Designing a minibinder against a DUF600 family protein

A tryptophan, with its broad two-ring side chain, sits on one helix of our target, a DUF600 family protein from Herbaspirillum. Nearby are a phenylalanine, a polar loop and an acidic tail. We will follow a helical minibinder of 69 residues as substitutions are made in it. Every structure and every effect on binding here is inferred by computation, and none has been observed.

Here is the target: MDSNFHIDNEKIYEEVFNILAELAVEPWDYLQVSGAILNKNLSEVMTIQGSSEGRIEDIPIGWKIFDIQDLVIHLRKMFLESTGQRIWGFKFDFFKSGKFTAQFDYEKPINFDEEDDFIN

Here is the starting binder: MDWAVFRSLSKVLTGEQIRELFYELAEAGSEEEAERVLARRLEGASPEHRERIKKMFPALMALVREVAQ

Co-folded model of the target and the binder:
């Protein structure tokens, strides 16, 4: 049984949370990050903080967006290696209670450019 | 944030190269310097990709400024 996959995933999620929590402004009830996962980069990234009353504000992620990108691209690699499935999108919700949920999109976006060969 | 420019860059640059480009553009002291920086980073790209990205220069600079603030 490959227990390192679960440990490594949890470290990725924890690092993402730490980035968001450092930049978010209290009070918040949850933090969220979502985006599309391209071949080498993320796109359509949203980082928000919200309240149970429905208030939503952007987290000014700044340069940390590149750290988020590195973490999520690494997570995609781990999914491919362990399950054979490619993820094309993600949404992480971090609740003040300590609960965490992750949703993944396994469908290639309609607008994905098949000419998107990466620089090797 | 306009992610279209980011997608176009990803066809010709790695994520590390895009991060380096953003740092260089944020430090550029003039629009002329920023254009020179971009042209240098795109030297390996096809003419079609270079022209597409150059047309997106205002959007690229807006994204760089948003990231840098």
């Amino acid at each position: 049984m490959d227990s390192n996959f679960h440990i490594d995933n949890e470290k990725i999620y924890e690092e993402v949370f730490n980035i968001l929590a450092e930049l978010a402004v209290e009070p918040w009830d949850y933090l969220q990050v979502s985006g599309a996962i391209l071949n080498k980069n993320l796109s359509e990234v949203m980082t928000i903080q919200g309240s149970s009353e429905g208030r939503i504000e952007d987290i000014p992620i700044g340069w940390k967006i590149f750290d988020i990108q590195d973490l999520v691209i690494h997570l995609r690699k781990m999914f491919l290696e362990s399950t054979g499935q490619r993820i094309w999108g993600f949404k992480f919700d971090f609740f003040k209670s300590g609960k965490f949920t992750a949703q993944f999109d396994y469908e290639k976006p309609i607008n994905f450019d098949e000419e998107d060969d990466f620089i090797n | 944030m306009d992610w279209a420019v980011f997608r176009s860059l990803s066809k010709v640059l790695t994520g590390e190269q895009i991060r380096e480009l953003f740092y260089e553009l944020a430090e550029a002291g003039s629009e002329e310097e920023a254009e020179r920086v971009l042209a240098r980073r795109l030297e390996g790209a096809s003419p079609e990709h270079r022209e597409r990205i150059k047309k997106m220069f205002p959007a690229l600079m807006a994204l760089v400024r948003e990231v840098a603030q």

We compare each mutant with the parent sequence, meaning the best design so far. The starting binder has no reliable placement on the target, so we cannot say what its residues touch.

The first mutant changes phenylalanine 6 to leucine and valine 12 to isoleucine in the binder's first helix, and phenylalanine 22 to leucine in its second. Compared with the parent sequence, it produces looser predicted binding. Two aromatic rings are gone, but without a dependable pose we cannot assign blame. The parent stays.

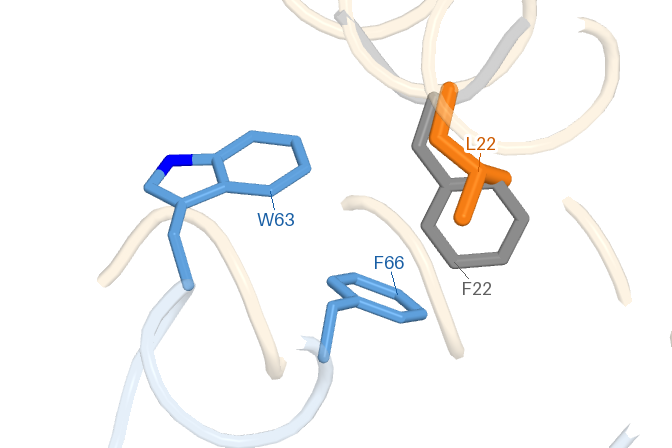
Phenylalanine 22 to leucine near target Trp63 and Phe66, with the old side chain gray, the new one orange and target residues blue. The close-ups each come from a single predicted structure, whose polar contacts are dashed; the description keeps to bonds found in a majority of the models.

Next, serine 46 to arginine puts a long, positive side chain into a binder loop. This is expected to leave binding about as it is. The placement remains uncertain, and we keep the serine.

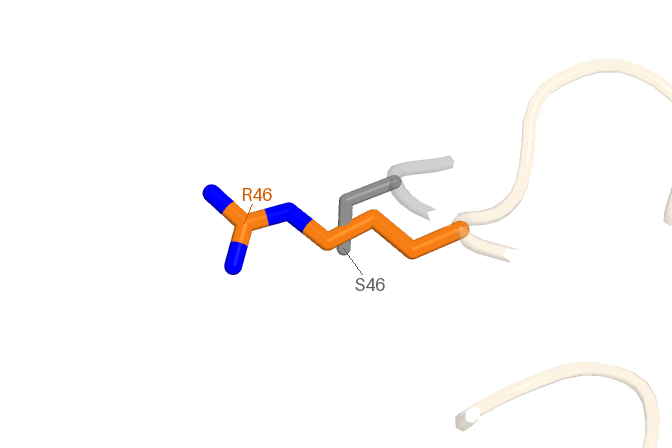
Serine 46 to arginine, with no target residue close enough to draw.

Back in the first helix, we take tryptophan 3 to glutamate and lysine 11 to arginine. Introduced together, they impair predicted binding. Trading a large ring for an acid may be unhelpful against so acidic a target, though no reliable contacts support that guess. Both are discarded.

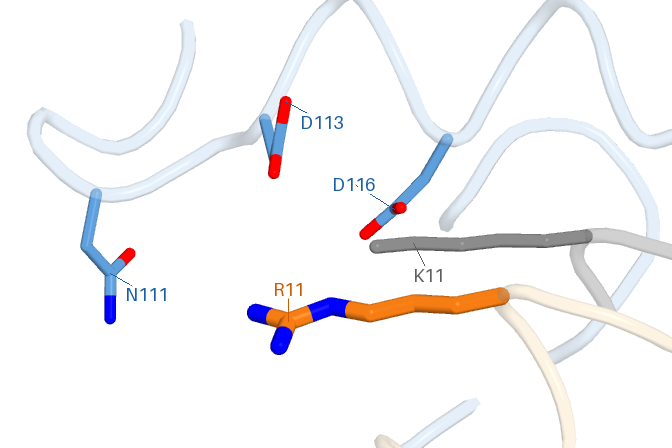
Lysine 11 to arginine near target Asn111, Asp113 and Asp116.

Now consider arginine 7 to lysine in that helix, with leucine 13 to methionine in the following loop. The pair produces roughly equivalent predicted binding. Each preserves the general character of its side chain, the pose is still unresolved, and neither is kept.

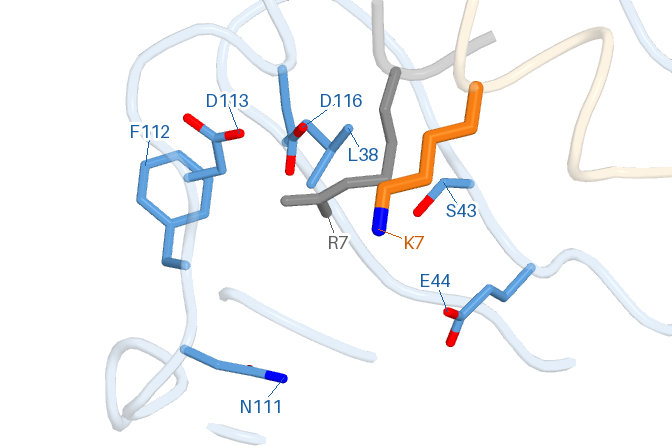
Arginine 7 to lysine amid target residues including Leu38, Ser43 and Glu44.

Tyrosine 23 to arginine replaces a ring in the second helix with a positive charge. Binding is expected to stay much the same. With neither version firmly placed, we learn little about this position, and the tyrosine remains.

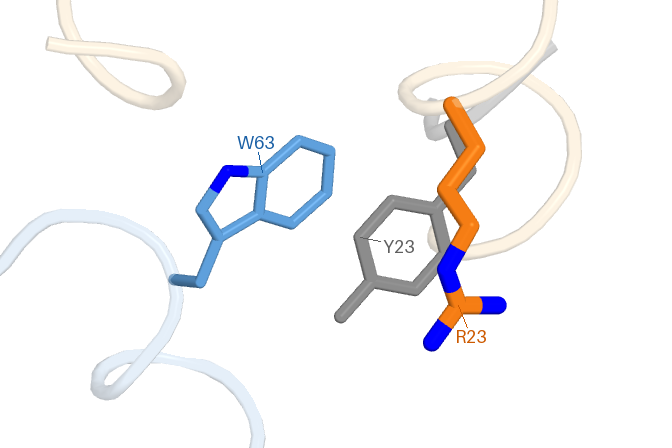
Tyrosine 23 to arginine beside target Trp63.

In the same helix, we try arginine 19 to glutamate with tyrosine 23 to asparagine. These impair predicted binding and are dropped. Either the reversed charge or the smaller side chain could be responsible, and there is no trustworthy pose to consult.

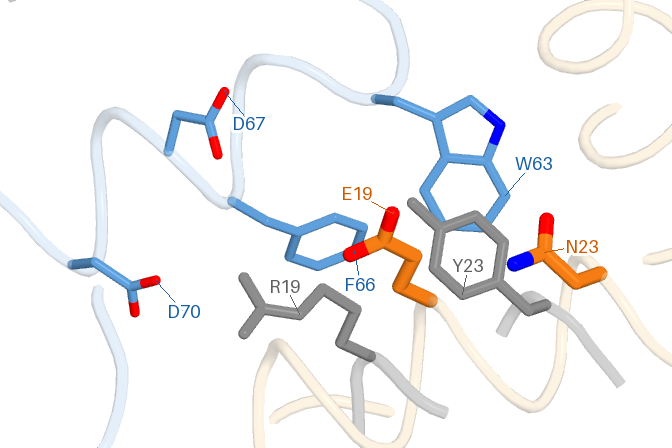
Arginine 19 to glutamate and tyrosine 23 to asparagine near target Trp63, Phe66, Asp67 and Asp70.

What about phenylalanine 22 to leucine on its own? It produces looser predicted binding, so it could account for some of the first mutant's loss. Leucine is hydrophobic too, which suggests that the ring's size or flatness matters, although we still have no contacts to check. Phe22 stays.

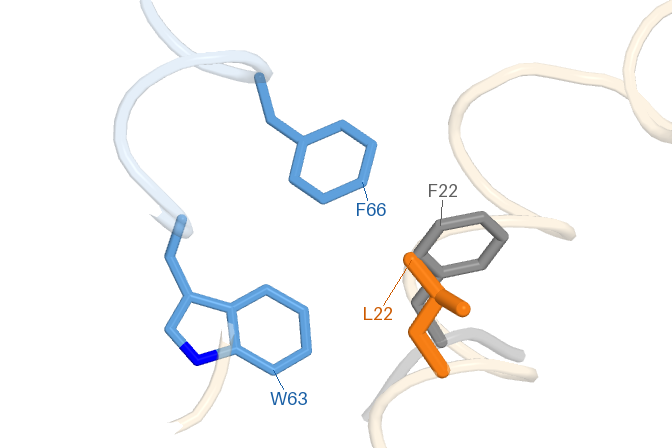
Phenylalanine 22 to leucine beside target Trp63 and Phe66.

The next mutant combines serine 8 to arginine and serine 10 to alanine in the first helix with tyrosine 23 to tryptophan in the second. It is expected to improve binding, and now the model settles on a pose. The binder's Ala10 rests against target Asn41, and its Trp23 against target Trp63, while Arg8 finds no consistent partner. Alanine may steady the helix, and tryptophan offers more aromatic surface, but we cannot divide the credit. All three enter the parent sequence.

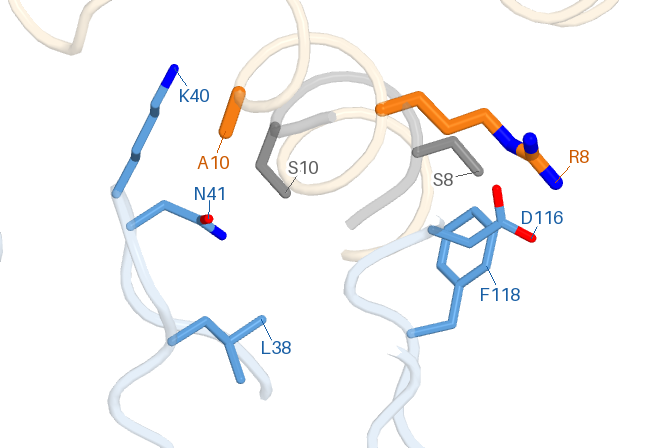
Serine 10 to alanine and serine 8 to arginine, with target Leu38, Lys40, Asn41, Asp116 and Phe118.

In the binder's fourth helix, Ala68 also leans on target Trp63. We change alanine 68 to glycine. This impairs predicted binding, and the pose becomes uncertain again. Glycine removes the contacting methyl group and tends to loosen helices, and either could explain the loss. We keep alanine.

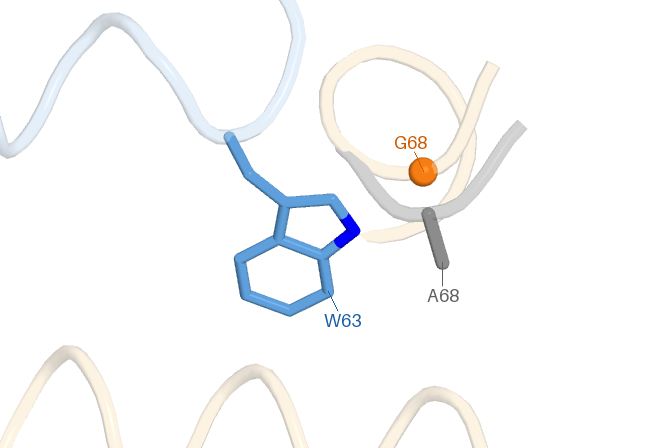
Alanine 68 to glycine next to target Trp63.

Now we make arginine 7 to alanine, phenylalanine 22 to tyrosine and alanine 68 to methionine. In the parent, Arg7 lies against target Leu38, Ser43 and Phe118, hydrogen bonds to Ser43 and forms a salt bridge with Glu44. The binder's Phe22 touches target Trp63 and Phe66, and its Ala68 touches Trp63. The mutant produces much looser predicted binding, with no reliable pose. It strips away a polar anchor while altering two hydrophobic contacts, so several causes are plausible. The parent stands.

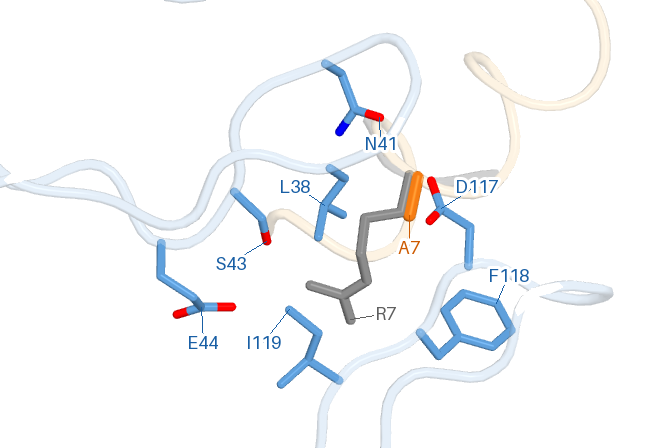
Arginine 7 to alanine, laid onto the parent's pose, near target residues including Leu38, Ser43 and Glu44.

Another combination is arginine 7 to isoleucine, tryptophan 23 to leucine and alanine 68 to tyrosine. Arg7 has the contacts just described, and the other two both meet target Trp63. This is expected to weaken binding greatly, and it is rejected. The placement is lost, perhaps because isoleucine cannot form the salt bridge, perhaps because the fit around Trp63 is disturbed.

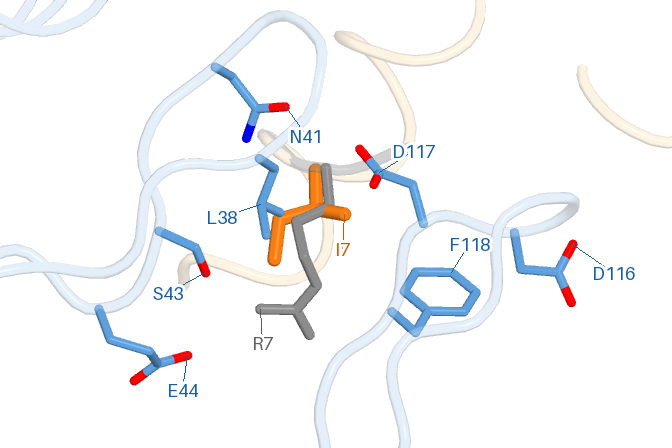
Arginine 7 to isoleucine, overlaid on the parent's pose, near target residues including Ser43, Glu44 and Phe118.

Alanine 68 to leucine changes just that one contact with target Trp63. Introduced alone, it severely impairs predicted binding and leaves no dependable pose. Taken with glycine, this suggests a snug space where a methyl group fits and more bulk does not. Position 68 might therefore explain the previous two losses as well. Ala68 stays.

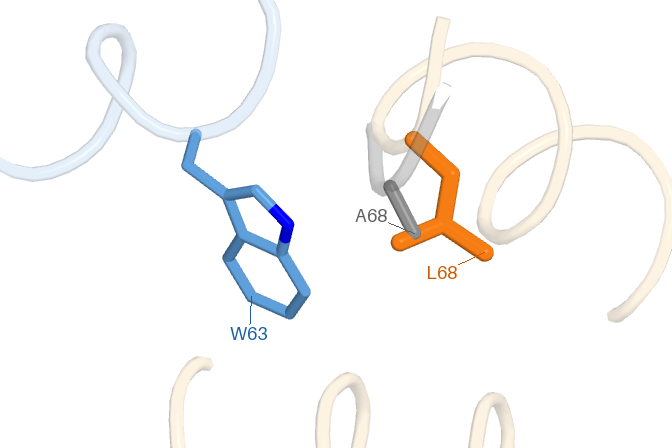
Alanine 68 to leucine beside target Trp63.

In the second helix, Ile18 sits against target Phe66, and we change isoleucine 18 to methionine. This produces tighter predicted binding. Met18 keeps that contact, and the neighboring stretch engages the target's polar loop: the Leu13 backbone hydrogen bonds to Asn41, Thr14 meets Lys40, and Gly15 bonds backbone to backbone with Lys40. Meanwhile, binder Phe6 leaves target Phe66, and binder Lys11 loses a hydrogen bond to the backbone of target Glu115. The flexible, unbranched methionine probably lets the binder seat differently. We carry it forward.

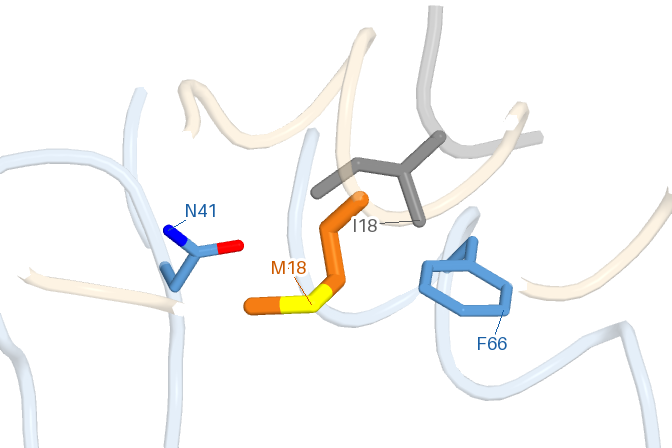
Isoleucine 18 to methionine with target Asn41 and Phe66.

Then come phenylalanine 6 to tyrosine, histidine 49 to tyrosine and alanine 68 to isoleucine. On the target, Phe6 touches Asn41, His49 reaches from the fourth helix to graze Glu115, and Ala68 touches Trp63. The mutant is expected to weaken binding sharply, and its pose is unresolved. Extra bulk at 68 is again a suspect, so we cannot judge the tyrosines separately. None is kept.

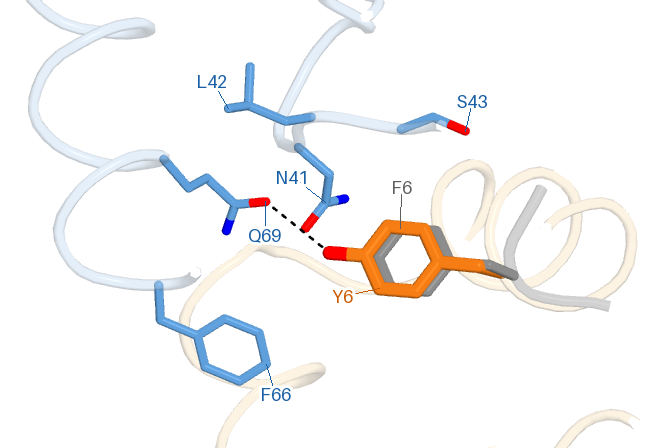
Phenylalanine 6 to tyrosine near target Asn41, Leu42, Ser43, Phe66 and Gln69.

Serine 46 to arginine returns, now with histidine 49 to arginine. Ser46 has no regular target partner, and His49 only brushes target Glu115. In this binder, the pair improves predicted binding. Arg46 still lacks a steady contact and Arg49 just skims target Asp116, while binder Arg7 gains a salt bridge with Glu115 and loses its hydrogen bond to Ser43. Added positive charge near the acidic tail may help at a distance. Arg46 alone was neutral in a different parent, so we cannot single out either substitution. Both are adopted.

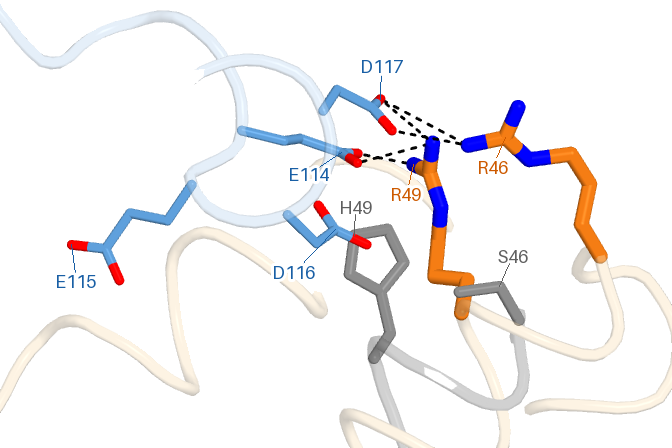
Histidine 49 to arginine and serine 46 to arginine near target Glu114, Glu115, Asp116 and Asp117.

Next we pair lysine 11 to arginine with glutamine 17 to lysine. Lys11 hydrogen bonds to the backbone of target Phe112, while Gln17, in the second helix, has no lasting target contact. The result is far looser predicted binding and no secure placement, so both are dropped. Evidently positive charge is not predicted to help everywhere. Arginine at 11 has now appeared in two weaker mutants and may fit poorly, but it has never been tested alone.

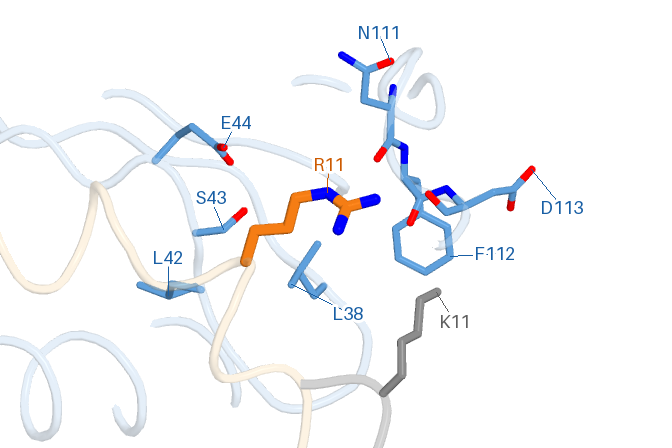
Lysine 11 to arginine, laid onto the parent's pose, near target residues including Asn111, Phe112 and Asp113.

Arginine 36 to glutamate reverses a charge in the third helix, at a position with no consistent target contact. It is expected to improve binding greatly, and we keep it. Glu36 makes no steady contact either, yet the interface shifts. Binder Lys11 now meets target Asp113 and forms a backbone hydrogen bond with Asp117, and binder Val12 forms one with target Ile119. Binder Arg7 gives up its salt bridge to Glu115. The effect is presumably indirect, perhaps through the binder's own helices, but the contacts do not reveal how.

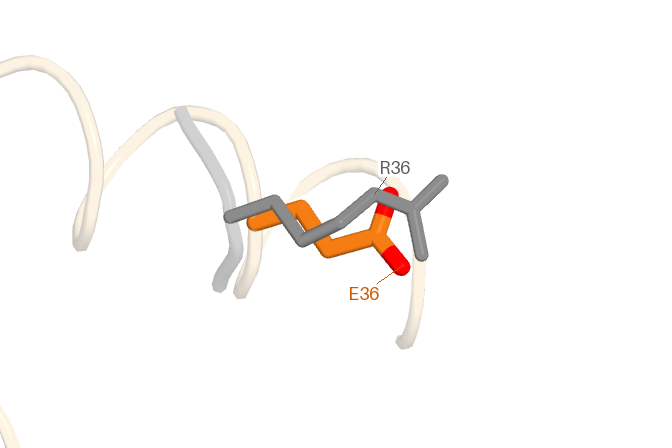
Arginine 36 to glutamate, with no target residue near enough to draw.

That mutant is our best design, with a confidently modelled interface and far better predicted binding than the start. It carries Arg8, Ala10, Met18, Trp23, Glu36, Arg46 and Arg49.

Here is its sequence: MDWAVFRRLAKVLTGEQMRELFWELAEAGSEEEAEEVLARRLEGARPERRERIKKMFPALMALVREVAQ

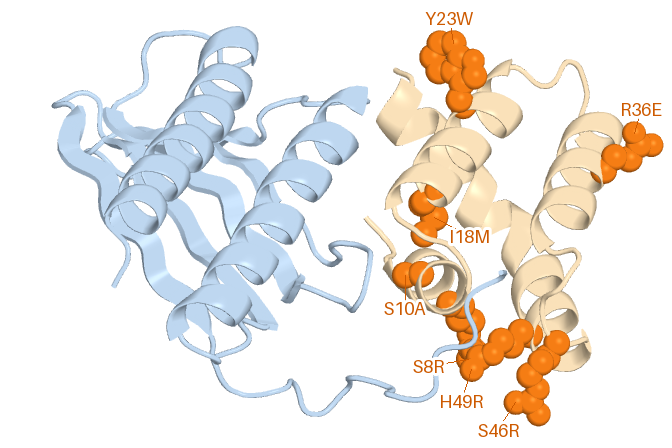
The whole final complex, with the target pale blue, the binder pale orange and side chains that differ from the start as orange spheres.

So what does this target want? The predictions favor a closely fitted hydrophobic surface over its Trp63 and Phe66. Binder Phe22 spans both, Trp23, Ala26, Val67 and Ala68 surround Trp63, and Met18 and Arg19 lie on Phe66, with Arg19 also pairing with target Asp70. Single substitutions support phenylalanine at 22, methionine at 18 and alanine at 68.

Along the target's polar loop, the model places binder Trp3 over Ser43, Glu44 and Val45, and binder Phe6 and Ala10 against Asn41. Binder Arg7 bonds to target Ser43 and Glu44, and the binder backbone at 13 and 15 bonds to Asn41 and Lys40. At the acidic tail, the predictions favor well-placed positive side chains: Lys11 pairs with Asp113, Arg46 with Glu115, and Arg49 bonds to the Glu115 backbone. The backbone of binder residues 11 and 12 also holds that tail. Away from the interface, glutamate is favored over arginine at 36.

The predictions argue most clearly against glycine or bulky residues at 68 and leucine at 22. More tentatively, since these were tested only in combination, they discourage removing the positive charge at 7 or 19, losing the tryptophan at 3 or 23, and putting arginine at 11.